Engineer: Which surface of the target does this nanobody cover?

Analyst: A largely helical face of the anti-sigma-B factor antagonist from Cyanophyceae, where hydrophobic side chains lie beside charged ones. Every structure and binding outcome here is a prediction from a modeled interface, not a measurement.

Engineer: The target sequence is: MSALKIFNPTGWLGGQEANPPLLQETTAAINQGAKAILIDFTHVTFVDSMGVGILVRILKRAEKDGCHLYLCAMNSSARMIMDMIGVDQVFDIHPDRESVDRAVAERFS

The starting binder is: QVQLVESGGGLVQAGGSLRLSCAASGFTDSVSAMAWYRQAPGKEREWVAAINLSGSIIKYADSVKGRFTISRDNAKNTVYLQMNSLKPEDTAVYYCYVPDDDYYWGQGTQVTVSA

The predicted pose of the binder on its target:
């Protein structure tokens, strides 16, 4: 079983979607026994307060099942909304995929 | 009904210690992350410390490292902040913060450190 499940959302995380696909997909991976999840923000252009709420829900679900959540490659506007809401210090945020790969190797070696 | 109740604040002389508590109630299960913020008069609210559910990730602001210790008791859904070697510049209202299905802030507890 792979130690890390990777998700690559695109565009606007949040908005007014009633049923966020990212939450559904990550929850399914956690239910199937994933030990770590990476959400790669390389292609995410904008995050709003609802998008941050989605990430908090994913974090809560992951930690409940002992799954570690990594975030990477967030742009400056995404980091700013995280800081304004007060959650930037409760997530494990990395600059890029390489940094996460090193962290995963250390945690699961 | 969700509530965050801070306690343990007060007046203390420089070099002294205080232990803050924040009890979280009304949540359906253990909260994931908990944090402490503070706001001094005329200043912006600033982050102090954060802890995740398992306690495996603990972070501190540089201004409090080595003096403050965050911990939690998941059976009581309570986070603690042990504040040692207090300085007058630690004077502030201290807030408990829980990001969950909404973003919850406590009402704050005053900490005053006299010279």
């Amino acid at each position: 079983m792979s130690a890390l499940k990777i998700f690559n959302p695109t565009g606007w995380l949040g908005g007014q979607e009633a049923n966020p696909p990212l939450l559904q997909e990550t929850t399914a991976a956690i239910n199937q026994g994933a030990k770590a999840i990476l959400i790669d923000f390389t292609h995410v252009t904008f995050v709003d307060s609802m998008g941050v709420g989605i990430l908090v829900r994913i974090l809560k679900r992951a930690e409940k099942d002992g799954c570690h959540l990594y975030l990477c490659a967030m742009n400056s506007s995404a980091r700013m909304i995280m800081d304004m809401i007060g959650v930037d210090q409760v997530f494990d945020i990395h600059p890029d995929r390489e940094s996460v790969d090193r962290a995963v190797a250390e945690r699961f070696s | 009904q969700v509530q965050l109740v801070e306690s343990g604040g007060g007046l203390v002389q420089a070099g002294g210690s205080l232990r803050l508590s924040c009890a979280a109630s009304g949540f359906t299960d253990s909260v994931s992350a908990m944090a402490w913020y503070r706001q001094a008069p005329g200043k912006e609210r600033e982050w102090v410390a954060a802890i995740n559910l398992s306690g495996s990730i603990i972070k501190y602001a540089d201004s409090v490292k080595g003096r403050f210790t965050i911990s939690r008791d998941n059976a009581k859904n309570t986070v603690y902040l042990q504040m040692n070697s207090l300085k007058p510049e630690d004077t502030a209202v201290y807030y408990c913060y829980v990001p969950d299905d909404d973003y919850y802030w406590g009402q704050g507890t005053q900490v005053t450190v006299s010279a």

Numbering runs sequentially along each chain, with no antibody scheme. The best binder so far is the parent sequence.

The first step makes D29→L and A33→P in CDR1. D29 forms salt bridges with target K60 and K64, and A33 rests on target V90. Which binds more tightly, variant or parent?

Analyst: The parent, by prediction, so it stays. P33 touches target L59 as well as V90, but L29 finds no lasting partner. The lost salt bridges or proline's backbone constraints could be responsible.

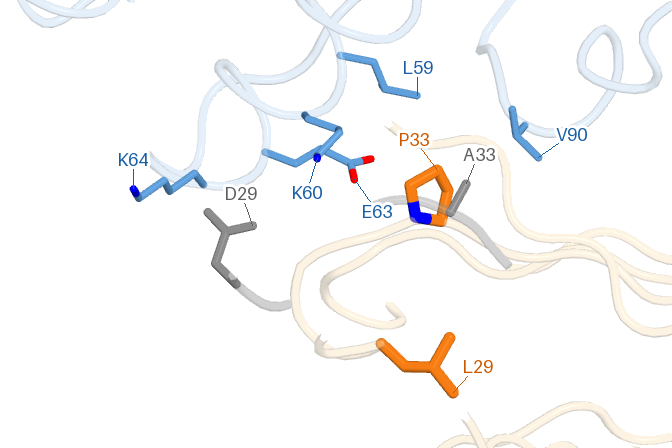
D29→L and A33→P, with old side chains gray, new ones orange, and target L59, K60, E63, K64 and V90 blue. Throughout, dashed lines are the polar contacts of just the one model drawn; some don't hold up in repeat predictions, and the text doesn't count them.

Engineer: Are S32→A in CDR1 and G55→R in CDR2 a downgrade? S32 touches target K60 and hydrogen-bonds to target E63, while G55 has no stable contact.

Analyst: No, a predicted upgrade, and both carry forward. A32 nestles against target L59, K60 and E63, and binder S56 gains a hydrogen bond to target H68. R55 makes no steady contact. Alanine may suit the carbon-rich stretches of its neighbors, though either change could supply the gain.

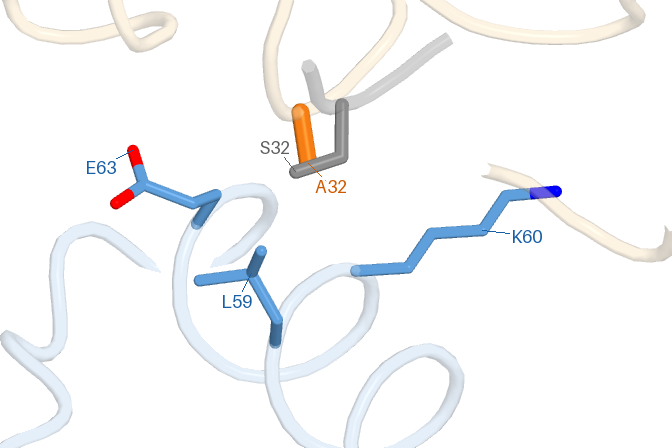
S32→A beside target L59, K60 and E63.

Engineer: What is expected from S54→G in CDR2 with P99→I in CDR3? S54 grazes target E63, and P99 lies against target V56 and V87.

Analyst: Probably much stronger binding, making this the parent sequence. I99 reaches target V90 along with both earlier valines, and G54's backbone hydrogen-bonds to target E63. Binder S30 and N52 gain hydrogen bonds, while A32 and Y37 lose some packing. Isoleucine plausibly fills the hydrophobic patch better, and glycine may let CDR2 settle closer.

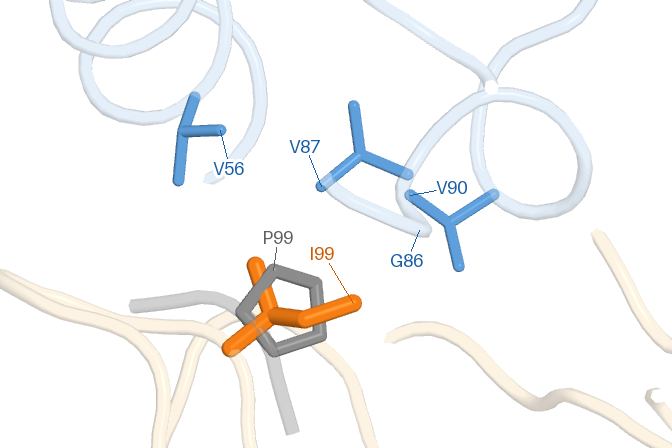
P99→I among target V56, G86, V87 and V90.

Engineer: Is G54→S with Y103→Q worth it? G54 has that backbone bond, and Y103 in CDR3 now leans on target I85 and V87.

Analyst: Probably not; binding is predicted to fall sharply. S54 bonds to target E63 through both backbone and side chain, but Q103 only brushes target I85. Losing the ring's hydrophobic cover is a likely cost, and hydrogen bonds elsewhere also shift.

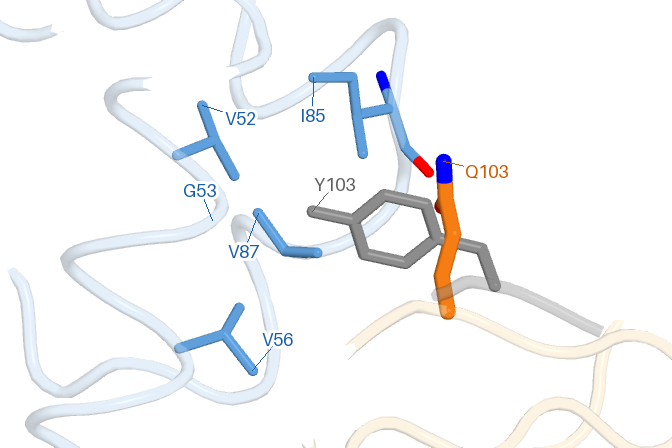
Y103→Q near target V56, I85 and V87.

Engineer: Compare L53→D plus G54→Y with the parent sequence, where L53 in CDR2 lies along target E63 and K64, and G54 bonds to that glutamate. Which binds more tightly?

Analyst: The parent, by a wide predicted margin. Y54 touches target E63 and G66. D53 makes a backbone bond to target E63 but puts a negative charge beside it, and binder R55 and S56 lose bonds to it. Repulsion and added bulk probably unsettle the loop.

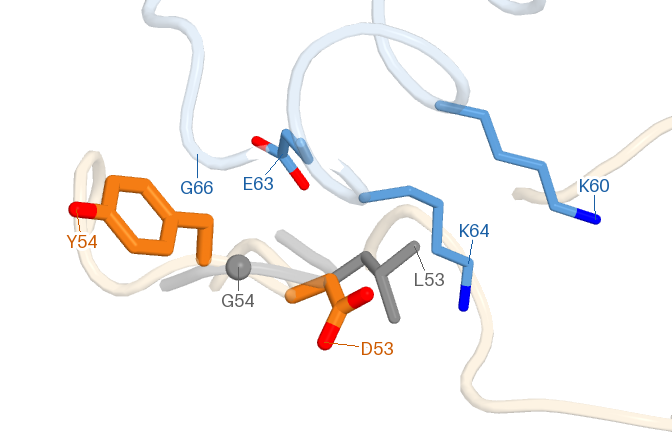
L53→D and G54→Y with target K60, E63, K64 and G66.

Engineer: Should R55→Y with Y103→D count as a downgrade? R55's backbone now bonds to target E63, and Y103 covers target I85 and V87.

Analyst: Yes, a large predicted one. Y55 keeps the backbone bond, whereas D103 hardly reaches target I85. That points toward position 103, where a short, charged side chain is a poor match for hydrophobic neighbors.

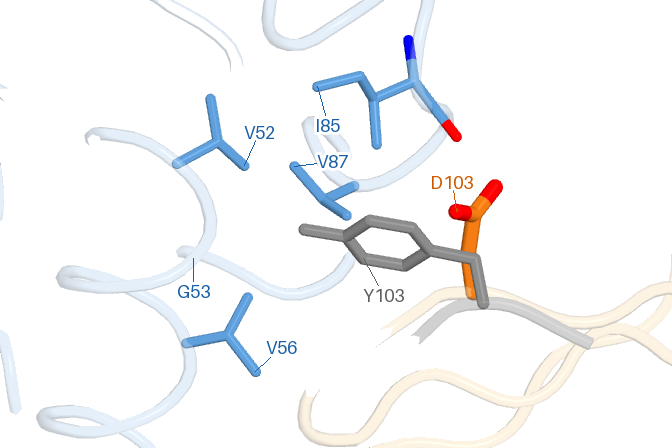
Y103→D near target V56, I85 and V87.

Engineer: Starting from those same contacts, what is the expected outcome of R55→N with Y103→A?

Analyst: Probably greatly diminished binding. N55 only skims target E63, and A103 has no persistent contact. Alanine is nonpolar but seems too short to span the gap that tyrosine fills.

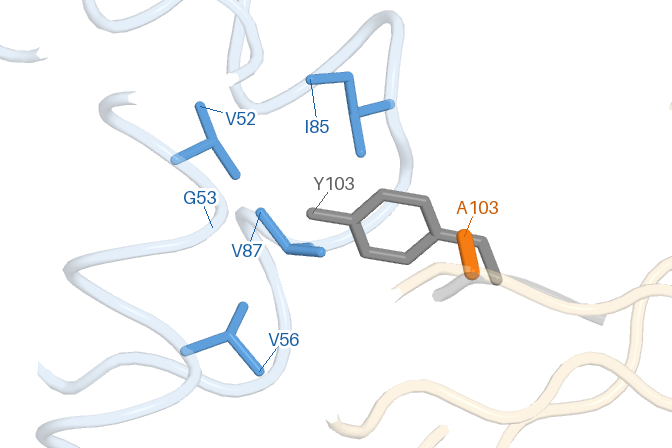
Y103→A with target V52, V56, I85 and V87.

Engineer: How about D29→S and S30→P in CDR1? D29 pairs with target K60 and K64, and S30's backbone bonds to the former. Worth it?

Analyst: Not for binding; little difference is expected, so the parent stays. S29 hydrogen-bonds to target K60, which P30 just grazes. The salt bridges appear dispensable here, so their loss alone may not explain the first step.

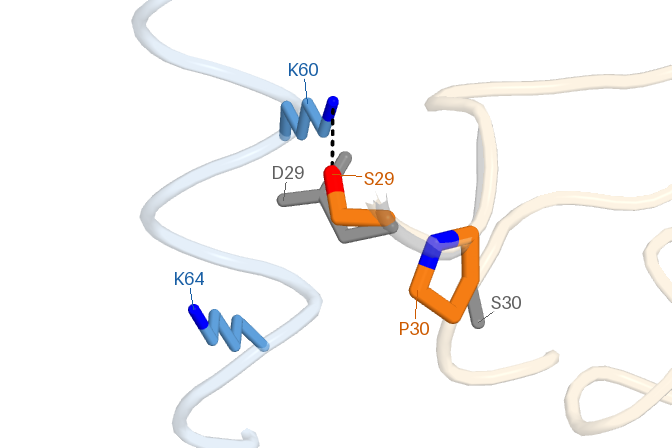
D29→S and S30→P beside target K60 and K64.

Engineer: Next come A50→P and G54→S in CDR2. A50 lightly touches target Q89 and V90, and G54 bonds to target E63. Does variant or parent bind more tightly?

Analyst: The parent is predicted to, by far. P50 presses on target Q89 and S54 adds a bond to target E63, but binder R55 and S56 lose bonds to that glutamate. Both changes restrict the backbone, which may distort CDR2.

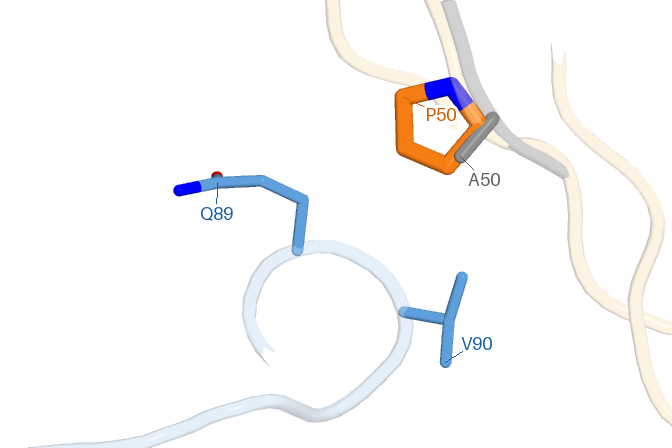
A50→P next to target Q89 and V90.

Engineer: Is A32→L with G54→S a downgrade? A32 sits against target K60, and G54 again starts with its bond to target E63.

Analyst: Yes, a predicted downgrade. L32 contacts target L59, K60 and E63, and S54 adds its side-chain bond. However, binder D29 loses its salt bridges and S30 its backbone bond. Leucine may displace CDR1, although losing glycine could also matter.

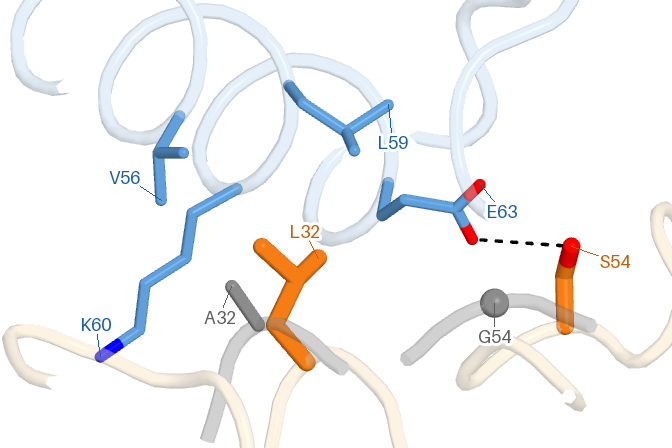
A32→L and G54→S with target V56, L59, K60 and E63.

Engineer: In CDR3, D100 lies against target K60 and forms a salt bridge with it, while Y103 covers target I85 and V87. What should D100→N with Y103→E do?

Analyst: Probably weaken binding severely. The variant cannot be placed reliably on the target, so there are no contacts to interpret. Chemically, it removes a charge pair and brings an acid to a hydrophobic surface.

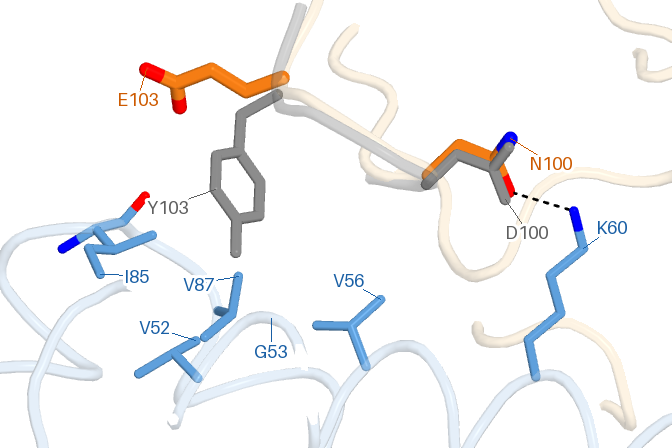
D100→N and Y103→E with target V56, K60, I85 and V87.

Engineer: D100→R with Y103→V replaces the same salt bridge and ring. Is that worthwhile?

Analyst: Probably not; a steep drop is predicted. Again the binding arrangement is uncertain. Arginine might repel target K60, and valine offers much less reach than tyrosine.

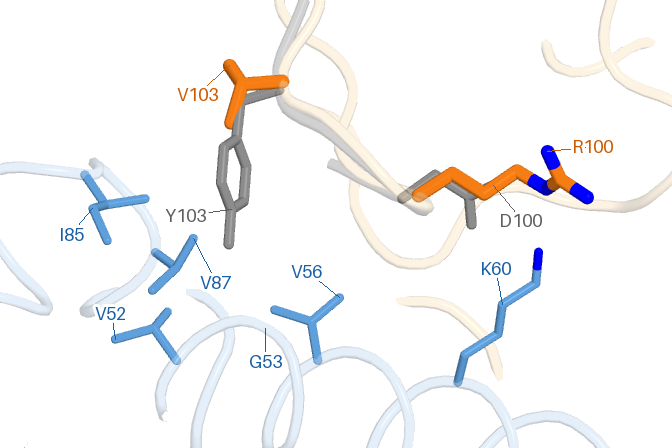
D100→R and Y103→V laid onto the parent's pose, near target K60, I85 and V87.

Engineer: With D100→Y and Y103→I at those same contacts, which binds more tightly, variant or parent?

Analyst: The parent is far ahead in predicted binding. Y100 still lies against target K60 but cannot form a salt bridge. I103 touches target V56 and V87, leaving I85. These new contacts apparently cannot replace the charge pair and ring together.

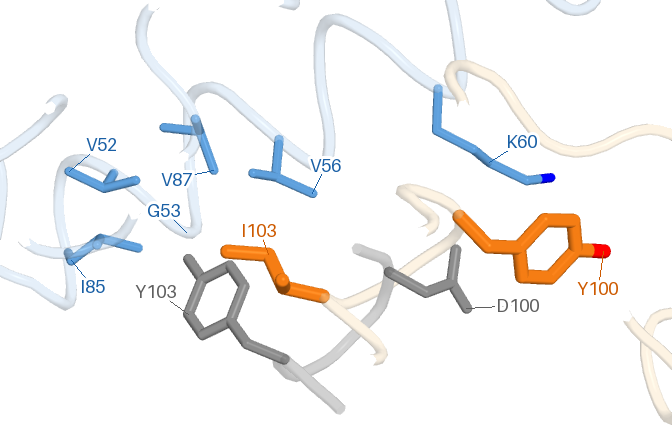
D100→Y and Y103→I beside target V56, K60, I85 and V87.

Engineer: Would L53→I with Y103→F be a downgrade? L53 contacts target E63 and K64, and Y103 contacts target I85 and V87.

Analyst: Yes, computed binding is weaker. Both residues keep those partners, and I53 adds target K60, so their own contacts do not explain the loss. Binder N52 and R55 lose hydrogen bonds, suggesting an indirect effect. Keeping the ring may limit the damage.

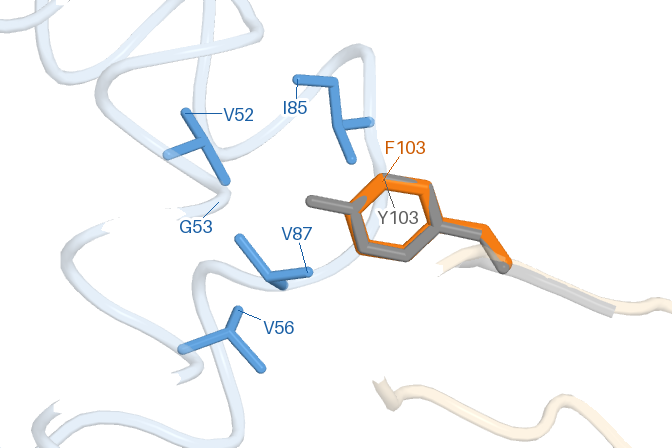
Y103→F near target V56, I85 and V87.

Engineer: What is expected of N52→T in CDR2 with D102→G in CDR3? N52 touches target E63 and V90 and bonds to the valine's backbone. D102 has no regular partner.

Analyst: Probably improved binding, and this becomes the parent sequence. T52 fits against target L59, E63 and V90 and hydrogen-bonds to the glutamate. Binder S56 gains bonds to target E63 and H68. Threonine's methyl and hydroxyl seem suited to this mixed surface, though G102, still without steady contact, could help indirectly.

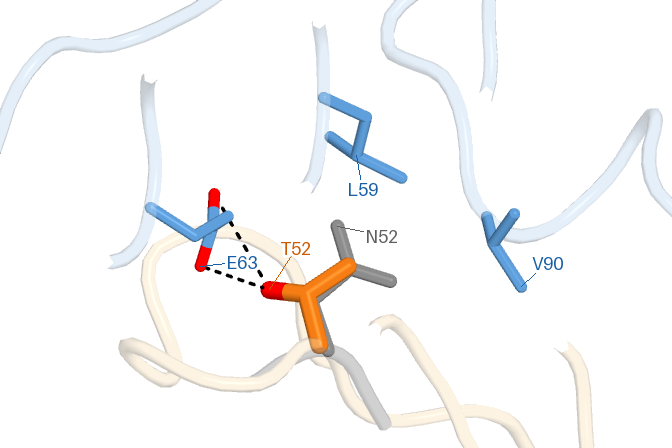
N52→T among target L59, E63 and V90.

Engineer: Is I99→R with Y103→N worth making? I99 spans target V56, V87 and V90, and Y103 covers target I85 and V87.

Analyst: Probably not; binding is predicted to fall. R99 keeps target V56 and V87 but loses V90, and binder Y97 loses its contacts with target I85 and G86. Poorer hydrophobic coverage is the likely cost. N103 hydrogen-bonds to target I85's backbone, perhaps compensating in part.

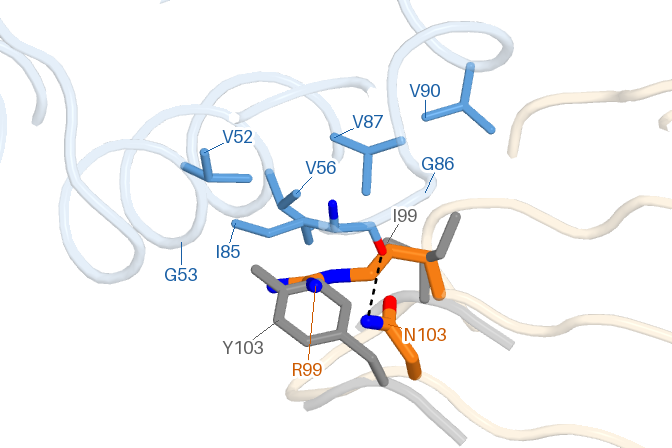
I99→R and Y103→N with target V56, I85, G86, V87 and V90.

Engineer: Now compare S56→N plus I99→F with the parent. S56 in CDR2 hydrogen-bonds to target E63 and H68, and I99 sits on the valine patch. Which holds tighter?

Analyst: The parent, according to the prediction. N56 bonds to target E63 and C67's backbone but leaves H68. F99 contacts target G86, V87 and V90, giving up V56. Binder I57 also loses packing. The ring may fit less well than isoleucine, or CDR2 may shift unfavorably.

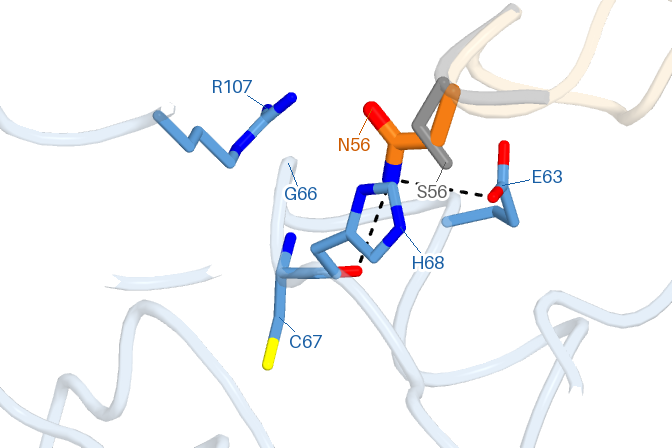
S56→N near target E63, G66, C67 and H68.

Engineer: Consider L53→V with S56→Y. L53 now lies along target K60, E63 and K64, and S56 bonds to target E63 and H68. Worth it?

Analyst: Not for binding, which is expected to stay about level, so the parent remains. V53 keeps only target K64. Y56 spreads over target E63, G66, C67 and H68 and bonds to G66's backbone. Its broader packing may offset the lost contacts.

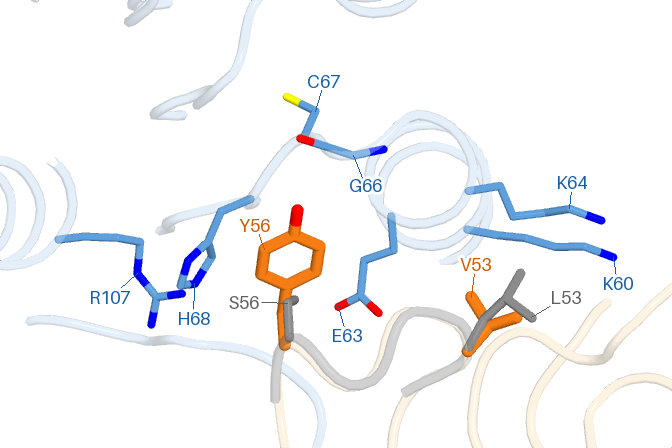
L53→V and S56→Y with target E63, K64, G66, C67 and H68.

Engineer: Which design comes out best overall?

Analyst: The one carrying S32→A, N52→T, S54→G, G55→R, P99→I and D102→G. It is predicted to bind far better than the start, with a confidently modeled interface.

Its sequence is: QVQLVESGGGLVQAGGSLRLSCAASGFTDSVAAMAWYRQAPGKEREWVAAITLGRSIIKYADSVKGRFTISRDNAKNTVYLQMNSLKPEDTAVYYCYVIDDGYYWGQGTQVTVSA

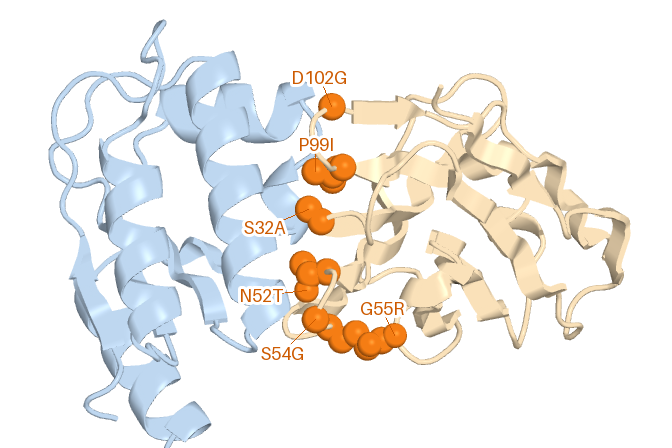
The whole final complex, with the target pale blue, the binder pale orange, and side chains that differ from the start as orange spheres.

Engineer: What does this target want from a binder?

Analyst: The predictions favor a CDR3 that covers the hydrophobic patch, with isoleucine at 99 on target V56, V87 and V90, and tyrosine at 103 on target I85 and V87. Beside them, an acid at 100 pairs with target K60.

In CDR2 they favor a loop that wraps target E63 in hydrogen bonds, with threonine at 52, glycine at 54 and a nonpolar residue at 53. Position 56 can meet target H68 with serine or, alongside V53, tyrosine. In CDR1, small alanine is favored at 32, while the salt bridges from 29 look negotiable. Binder Y37, W47, I57, K59 and Y97 also line the interface, but no step varies them.

The predictions disfavor replacing Y103, putting an acid at 53, arginine or phenylalanine at 99, bulk at 32, a side chain at 54, or proline at 33 or 50. Every step pairs its changes, so each single-position preference remains an inference.